The target is a proteinase inhibitor I42 chagasin domain-containing protein from Bacillales, possibly a single domain of it.

Target sequence: MQQVGLESNGQMLTLQVQKQLEILLPSNPTTGYMWVEIHKGDMKFFRLDSSDIITDGSIEQYGKGGHQRWLITSISPGQSDILFRYQQPWDDTTIDQTFQLTVVVSV

Starting binder sequence: SRRILIFLQDLEKAVSNEENPPSEKTVLNAFKVLKKLIKKMGGIISKEKHELAKQKHKEAIENLKKGFDPYEELRKLSKVLIEIVQ

Every structure and binding outcome here comes from computation, not from experiment.

In round 1, what do E19M and V33S do? The binder's loop residue Glu19 grazes the target's Asp56, and Val33, in helix 2, rests against the target's Thr31 and Gly32.

Prediction: The pair is expected to reduce affinity. Met19 still only grazes Asp56, while Ser33 trades valine's partners for the target's Trp90. Lost nonpolar packing may be responsible, though neither substitution is isolated here.

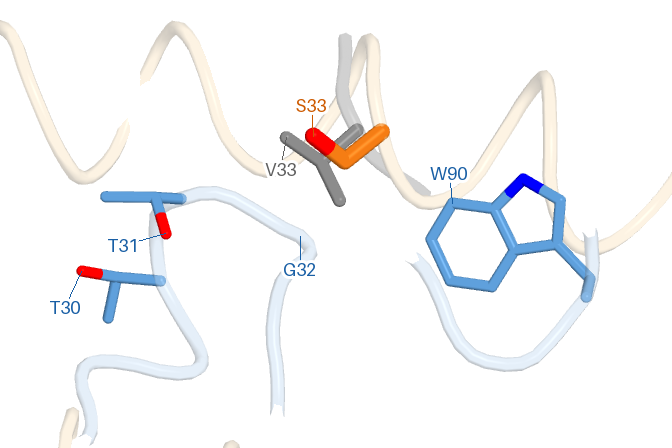
V33S near target Thr31, Gly32 and Trp90, with the old side chain gray, the new one orange and target residues blue. Throughout, dashed lines are the polar contacts of just the one model drawn; some don't hold up in repeat predictions, and the text doesn't count them.

How do R2N, I6V and A14K fare in helix 1? Arg2 lies near the target's like-charged Lys40, Ile6 touches target Met34, and Ala14 brushes target Pro29 and Thr55.

Prediction: They are expected to reduce affinity sharply. Asn2 has no lasting contact, Val6 keeps Met34, and Lys14 meets Pro29. The binder shifts, and its Asp10 and Lys13 release target Ile53, perhaps because the long lysine crowds the interface.

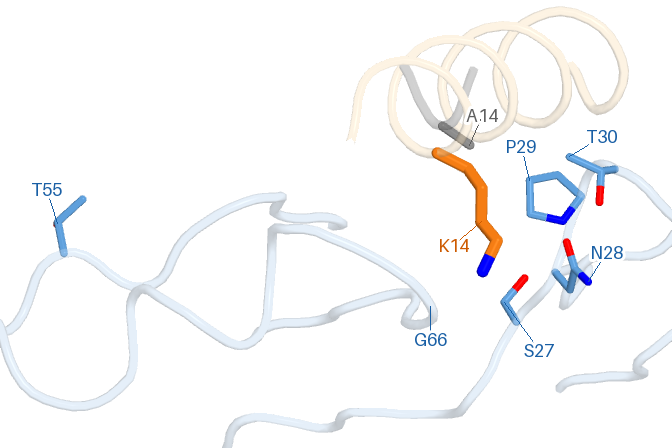
A14K near target Pro29, Thr30 and Thr55.

What about K13F alone? Lys13, in helix 1, lies against target Ile53 and hydrogen-bonds to its backbone.

Prediction: This substitution is expected to reduce affinity. Phe13 still touches Ile53, but its ring cannot donate the hydrogen bond, which likely explains the loss.

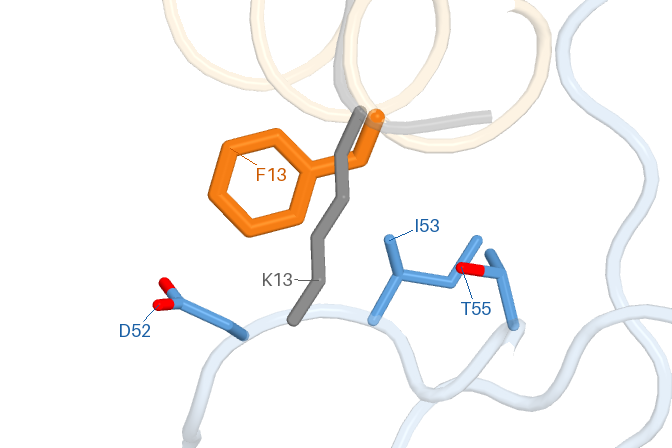
K13F beside target Asp52, Ile53 and Thr55.

Does G43L matter, given that Gly43 in helix 2 makes no lasting target contact?

Prediction: It is expected to enhance affinity, and joins the baseline. Leu43 also stays clear of the target. Elsewhere, binder Asp10 and Ser23 gain hydrogen bonds to target Ile53 and Glu60, respectively, and binder Asn20 reaches target Gly57. Any effect is presumably indirect, as leucine favors a helix more than glycine does.

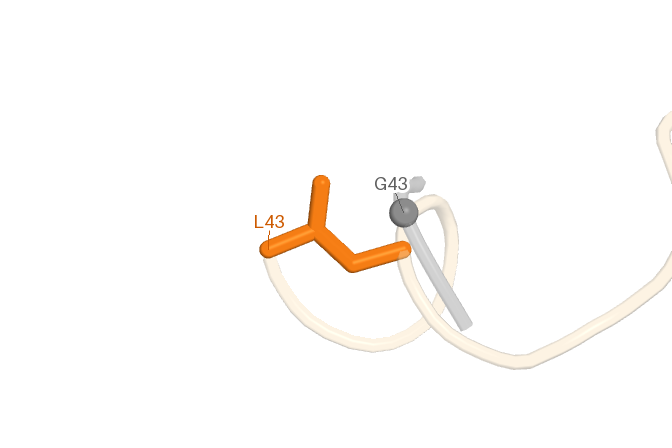
G43L, with no target residue near enough to draw.

What happens with V33S by itself, replacing the valine that rests on target Thr31 and Gly32?

Prediction: Affinity is expected to drop steeply. Ser33 again leaves those residues for Trp90, and the binder's contacts with Gly57 and Glu60 vanish. A small polar side chain probably fills this spot poorly.

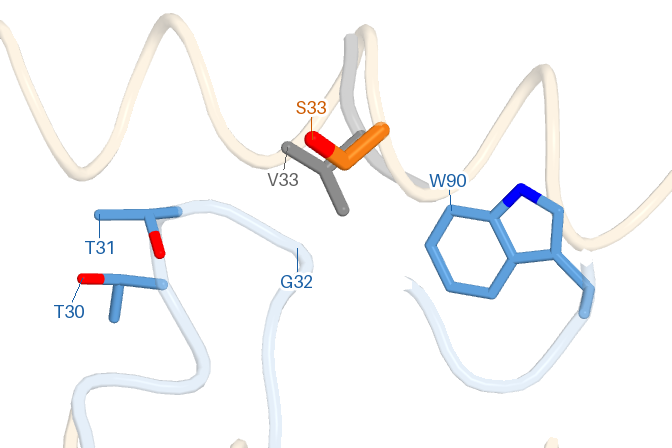
V33S near target Thr31, Gly32 and Trp90.

And V33I, which places a larger side chain at that contact with target Thr31 and Gly32?

Prediction: This too is expected to reduce affinity, though less severely. Ile33 keeps both partners and adds Trp90, so the contacts alone do not explain the result. Valine may simply fit the space best.

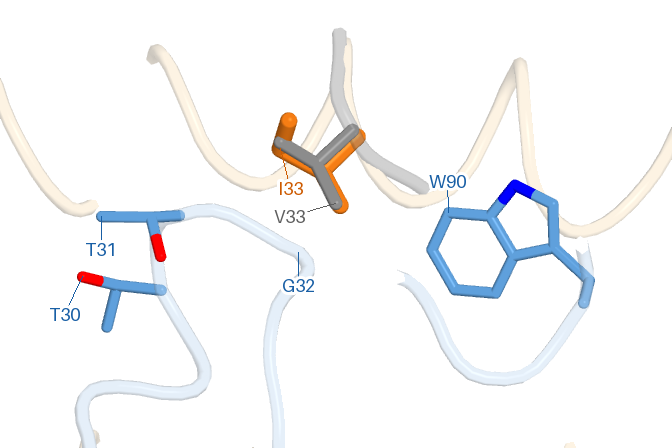
V33I near target Thr31, Gly32 and Trp90.

What follows from D10F and A14S in helix 1? Asp10 touches target Pro29 and Ile53, hydrogen-bonding to the latter's backbone, while Ala14 skims target Pro29, Thr55 and Ile59.

Prediction: Together they are expected to enhance affinity, and both enter the baseline. Phe10 gives up the hydrogen bond but spreads across target Pro29, Met34, Asp52, Ile53 and Gln68, while Ser14 makes only glancing contact. Binder Lys13 gains a salt bridge to Asp52, although the Gly57 and Glu60 contacts go. A ring plausibly suits this partly nonpolar patch better than a charge, but the two substitutions share the credit.

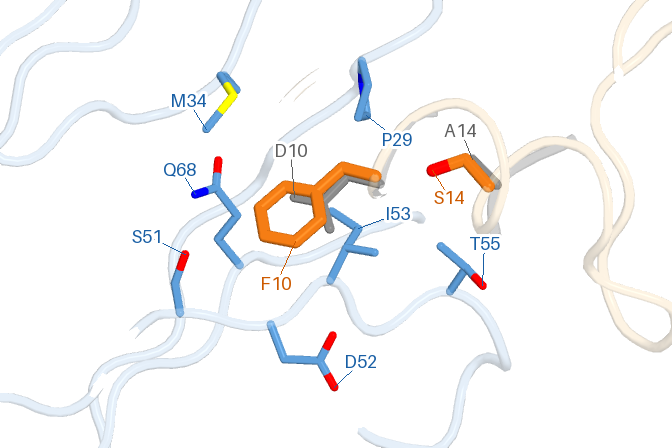
D10F and A14S among target Pro29, Met34, Asp52, Ile53 and Gln68.

How do R3P and N17D compare with this baseline? Arg3, in helix 1, lies on target Val36 and Pro89, hydrogen-bonds to Pro89's backbone and forms a salt bridge with target Asp92. Loop residue Asn17 touches and hydrogen-bonds to target Thr55.

Prediction: They are expected to reduce affinity greatly. Pro3 retains only packing against Pro89, Asp17 loses the bond to Thr55's backbone, and the binder shifts. Removing arginine's polar links is a likely cause, and proline may also disturb the helix.

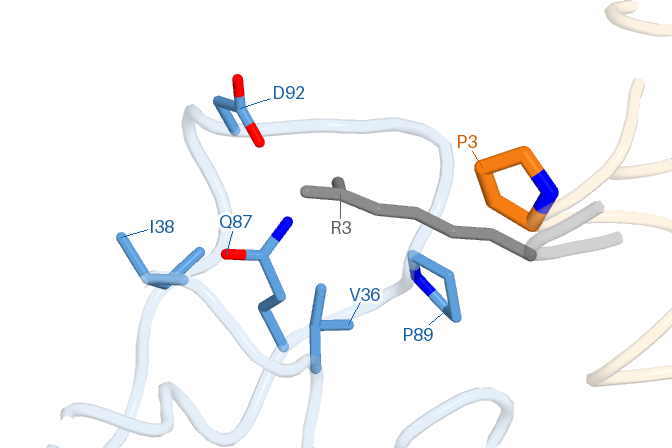
R3P near target Val36, Pro89 and Asp92.

What do I6L, S14A and T26I bring? Ile6 contacts target Met34, Ser14 grazes target Pro29, Ile53 and Thr55, and Thr26, in helix 2, contacts target Thr30.

Prediction: Lower affinity is expected. Leu6 and Ile26 keep the same partners and Ala14 remains peripheral, so the contacts offer no clear explanation.

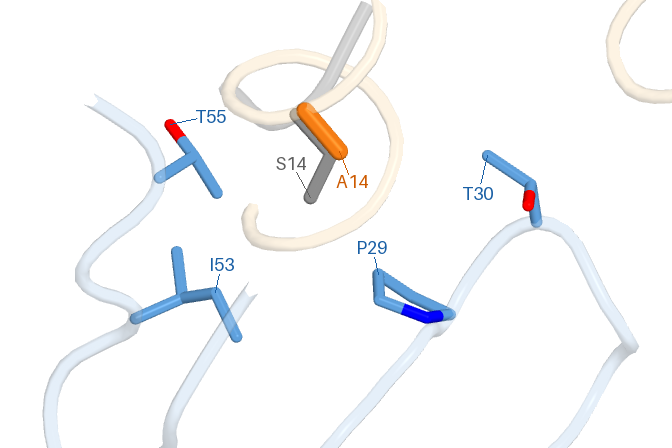
S14A near target Pro29, Thr30, Ile53 and Thr55.

Where do F10Y, N17E and L37F lead? Phe10 covers the patch around target Met34 and Ile53, Asn17 bonds to target Thr55, and Leu37, in helix 2, leans on target Trp90.

Prediction: Affinity is expected to stay about the same, and the baseline stands. Tyr10 and Phe37 preserve the old contacts, while Glu17 loses the bond to Thr55's backbone but reaches target Asp56. The substitutions may each be tolerated, or their effects may cancel.

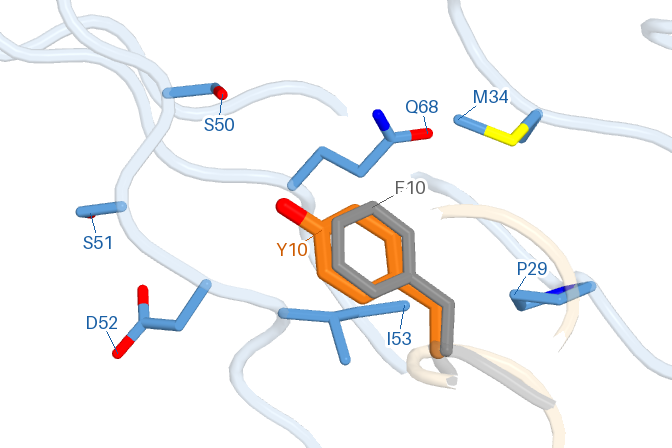
F10Y among target Pro29, Met34, Asp52, Ile53 and Gln68.

What does F7Y do in helix 1, where Phe7 nestles among target Pro29, Gly32, Met34, Pro89 and Trp90?

Prediction: The substitution is expected to reduce affinity. Tyr7 keeps those partners and hydrogen-bonds to Pro29's backbone, while binder Phe10 slips off target Asp52. Accommodating a hydroxyl in this largely nonpolar site may cost more than the bond returns.

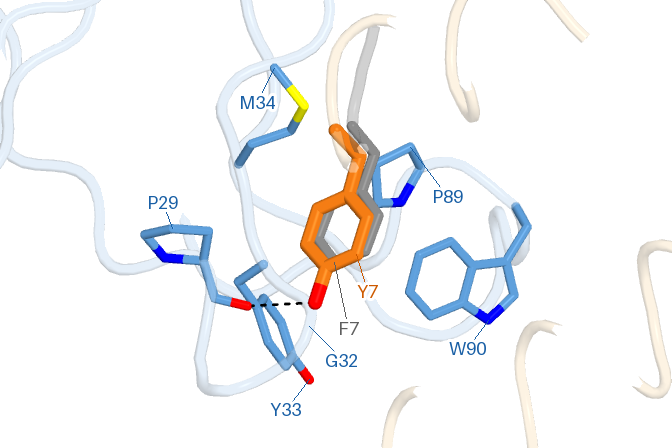
F7Y among target Pro29, Gly32, Met34, Pro89 and Trp90.

How do R3V, T26N and L37M turn out? Arg3 engages target Val36, Pro89 and Asp92, Thr26 touches target Thr30, and Leu37 touches target Trp90.

Prediction: A large reduction in affinity is expected. Asn26 and Met37 hold their partners, but Val3 keeps only packing against Pro89. As with proline, the missing salt bridge and hydrogen bond are the leading suspects, though position 3 never changes alone.

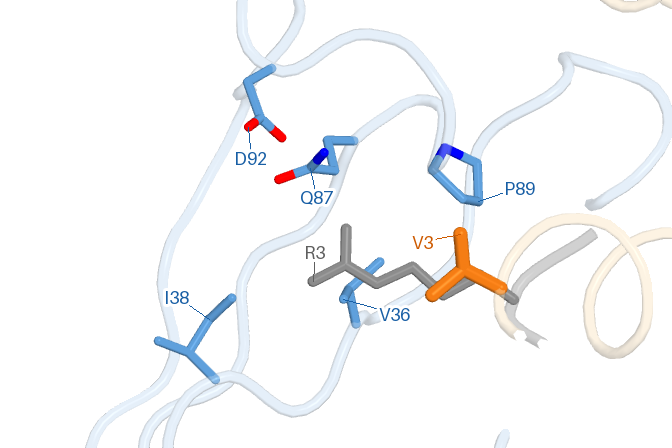
R3V near target Val36, Pro89 and Asp92.

What comes of E19F and K40I? Glu19 sits near the target's like-charged Asp56, and the binder's Lys40, in helix 2, lies against target Trp90.

Prediction: These are expected to reduce affinity. Phe19 reaches target Asp56 and Gly57, and Ile40 stays on Trp90, but binder Ile4 loses its own Trp90 contact. Relieving the repulsion apparently fails to offset other costs.

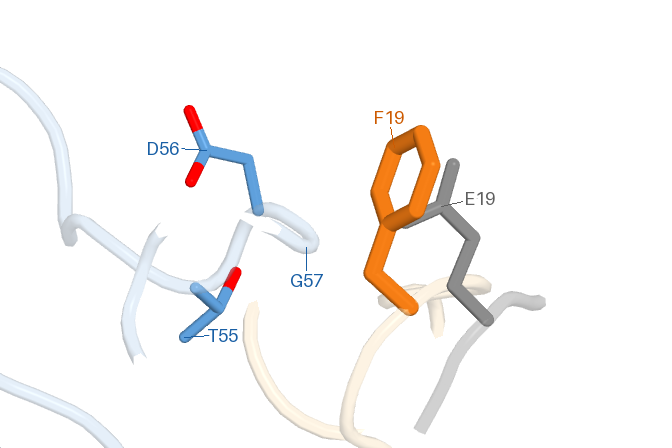
E19F beside target Thr55, Asp56 and Gly57.

What is the effect of S14H and N20D? Ser14 brushes target Pro29, Ile53 and Thr55, and loop residue Asn20 brushes target Thr55 and Gly65.

Prediction: The combination is expected to reduce affinity. His14 meets Pro29 and Asp20 bonds to Gly65's backbone, but binder Phe10 leaves target Asp52 and binder Asn17 loses a bond to Thr55. Bulk at position 14 may again displace its neighbors.

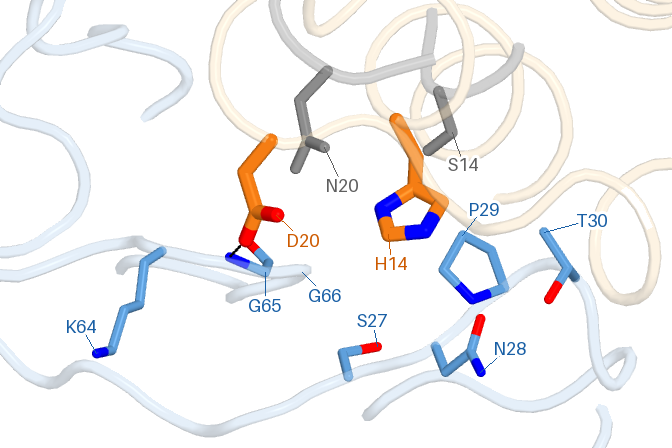
S14H and N20D near target Pro29, Thr30 and Gly65.

What about N17S, I45V and Y71H? Asn17 packs against and bonds to target Thr55, whereas Ile45, in a loop, and Tyr71, in helix 4, make no lasting target contact.

Prediction: The trio is expected to enhance affinity and is carried into the baseline. Ser17 keeps only the bond to Thr55's backbone, Val45 and His71 stay off the target, and binder Glu19 settles against target Asp56. The smaller serine may let the loop sit closer, but the source of the gain is uncertain.

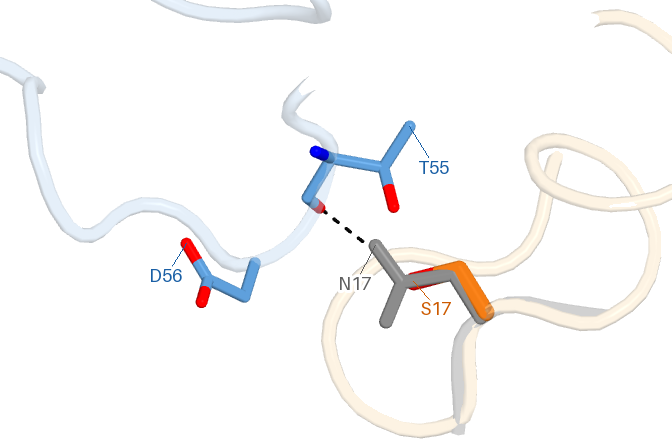
N17S beside target Thr55 and Asp56.

How do L11F, E19R and A30L fare? Leu11, in helix 1, touches target Pro29 and Thr30, Glu19 touches target Asp56, and Ala30, in helix 2, touches target Thr30.

Prediction: They are expected to reduce affinity substantially. Phe11 and Leu30 both meet Thr30, but Phe11 loses Pro29, and Arg19 merely grazes target Gly57 rather than pairing with Asp56. Binder Thr26 leaves Thr30, and binder Ser17 and Asn20 lose their bonds to Thr55's backbone. Crowding around Thr30 is a plausible cause.

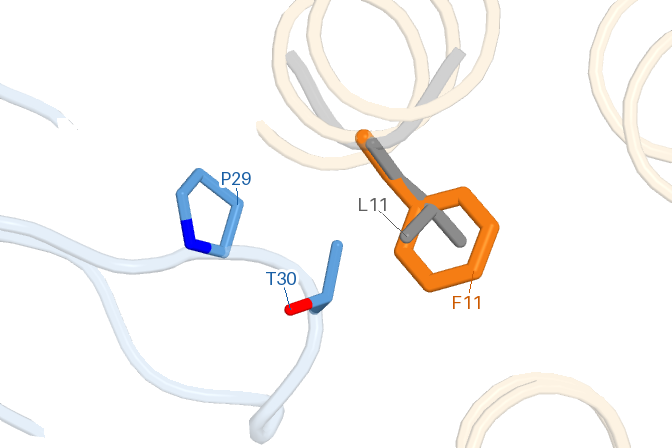
L11F beside target Pro29 and Thr30.

The best design comes from round 15 and carries D10F, A14S, N17S, G43L, I45V and Y71H. It is predicted to bind far more strongly than the starting design, with a confidently modelled interface.

Final sequence: SRRILIFLQFLEKSVSSEENPPSEKTVLNAFKVLKKLIKKMGLIVSKEKHELAKQKHKEAIENLKKGFDPHEELRKLSKVLIEIVQ

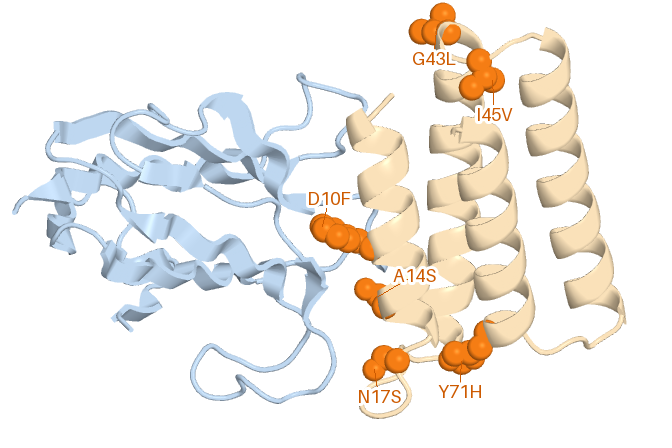
The final complex, with the target pale blue, the binder pale orange and the changed side chains as orange spheres.

The predictions favor a binder that covers the target's Pro29, Met34 and Trp90 with nonpolar side chains: phenylalanine at position 7, an aromatic ring at 10 and valine at 33, supported by Ile4, Ile6, Leu11 and Leu37. Around this core, they favor binder Arg3 pairing with target Asp92, binder Lys13 engaging target Asp52 and Ile53, and binder Ser17 bonding to the backbone of target Thr55.

They disfavor tyrosine at 7, phenylalanine at 13, and serine or isoleucine at 33. Less certainly, since these substitutions come in groups, they argue against removing Arg3 or adding bulk at 11, 14 and 30. An extra contact or hydrogen bond does not by itself promise higher predicted affinity.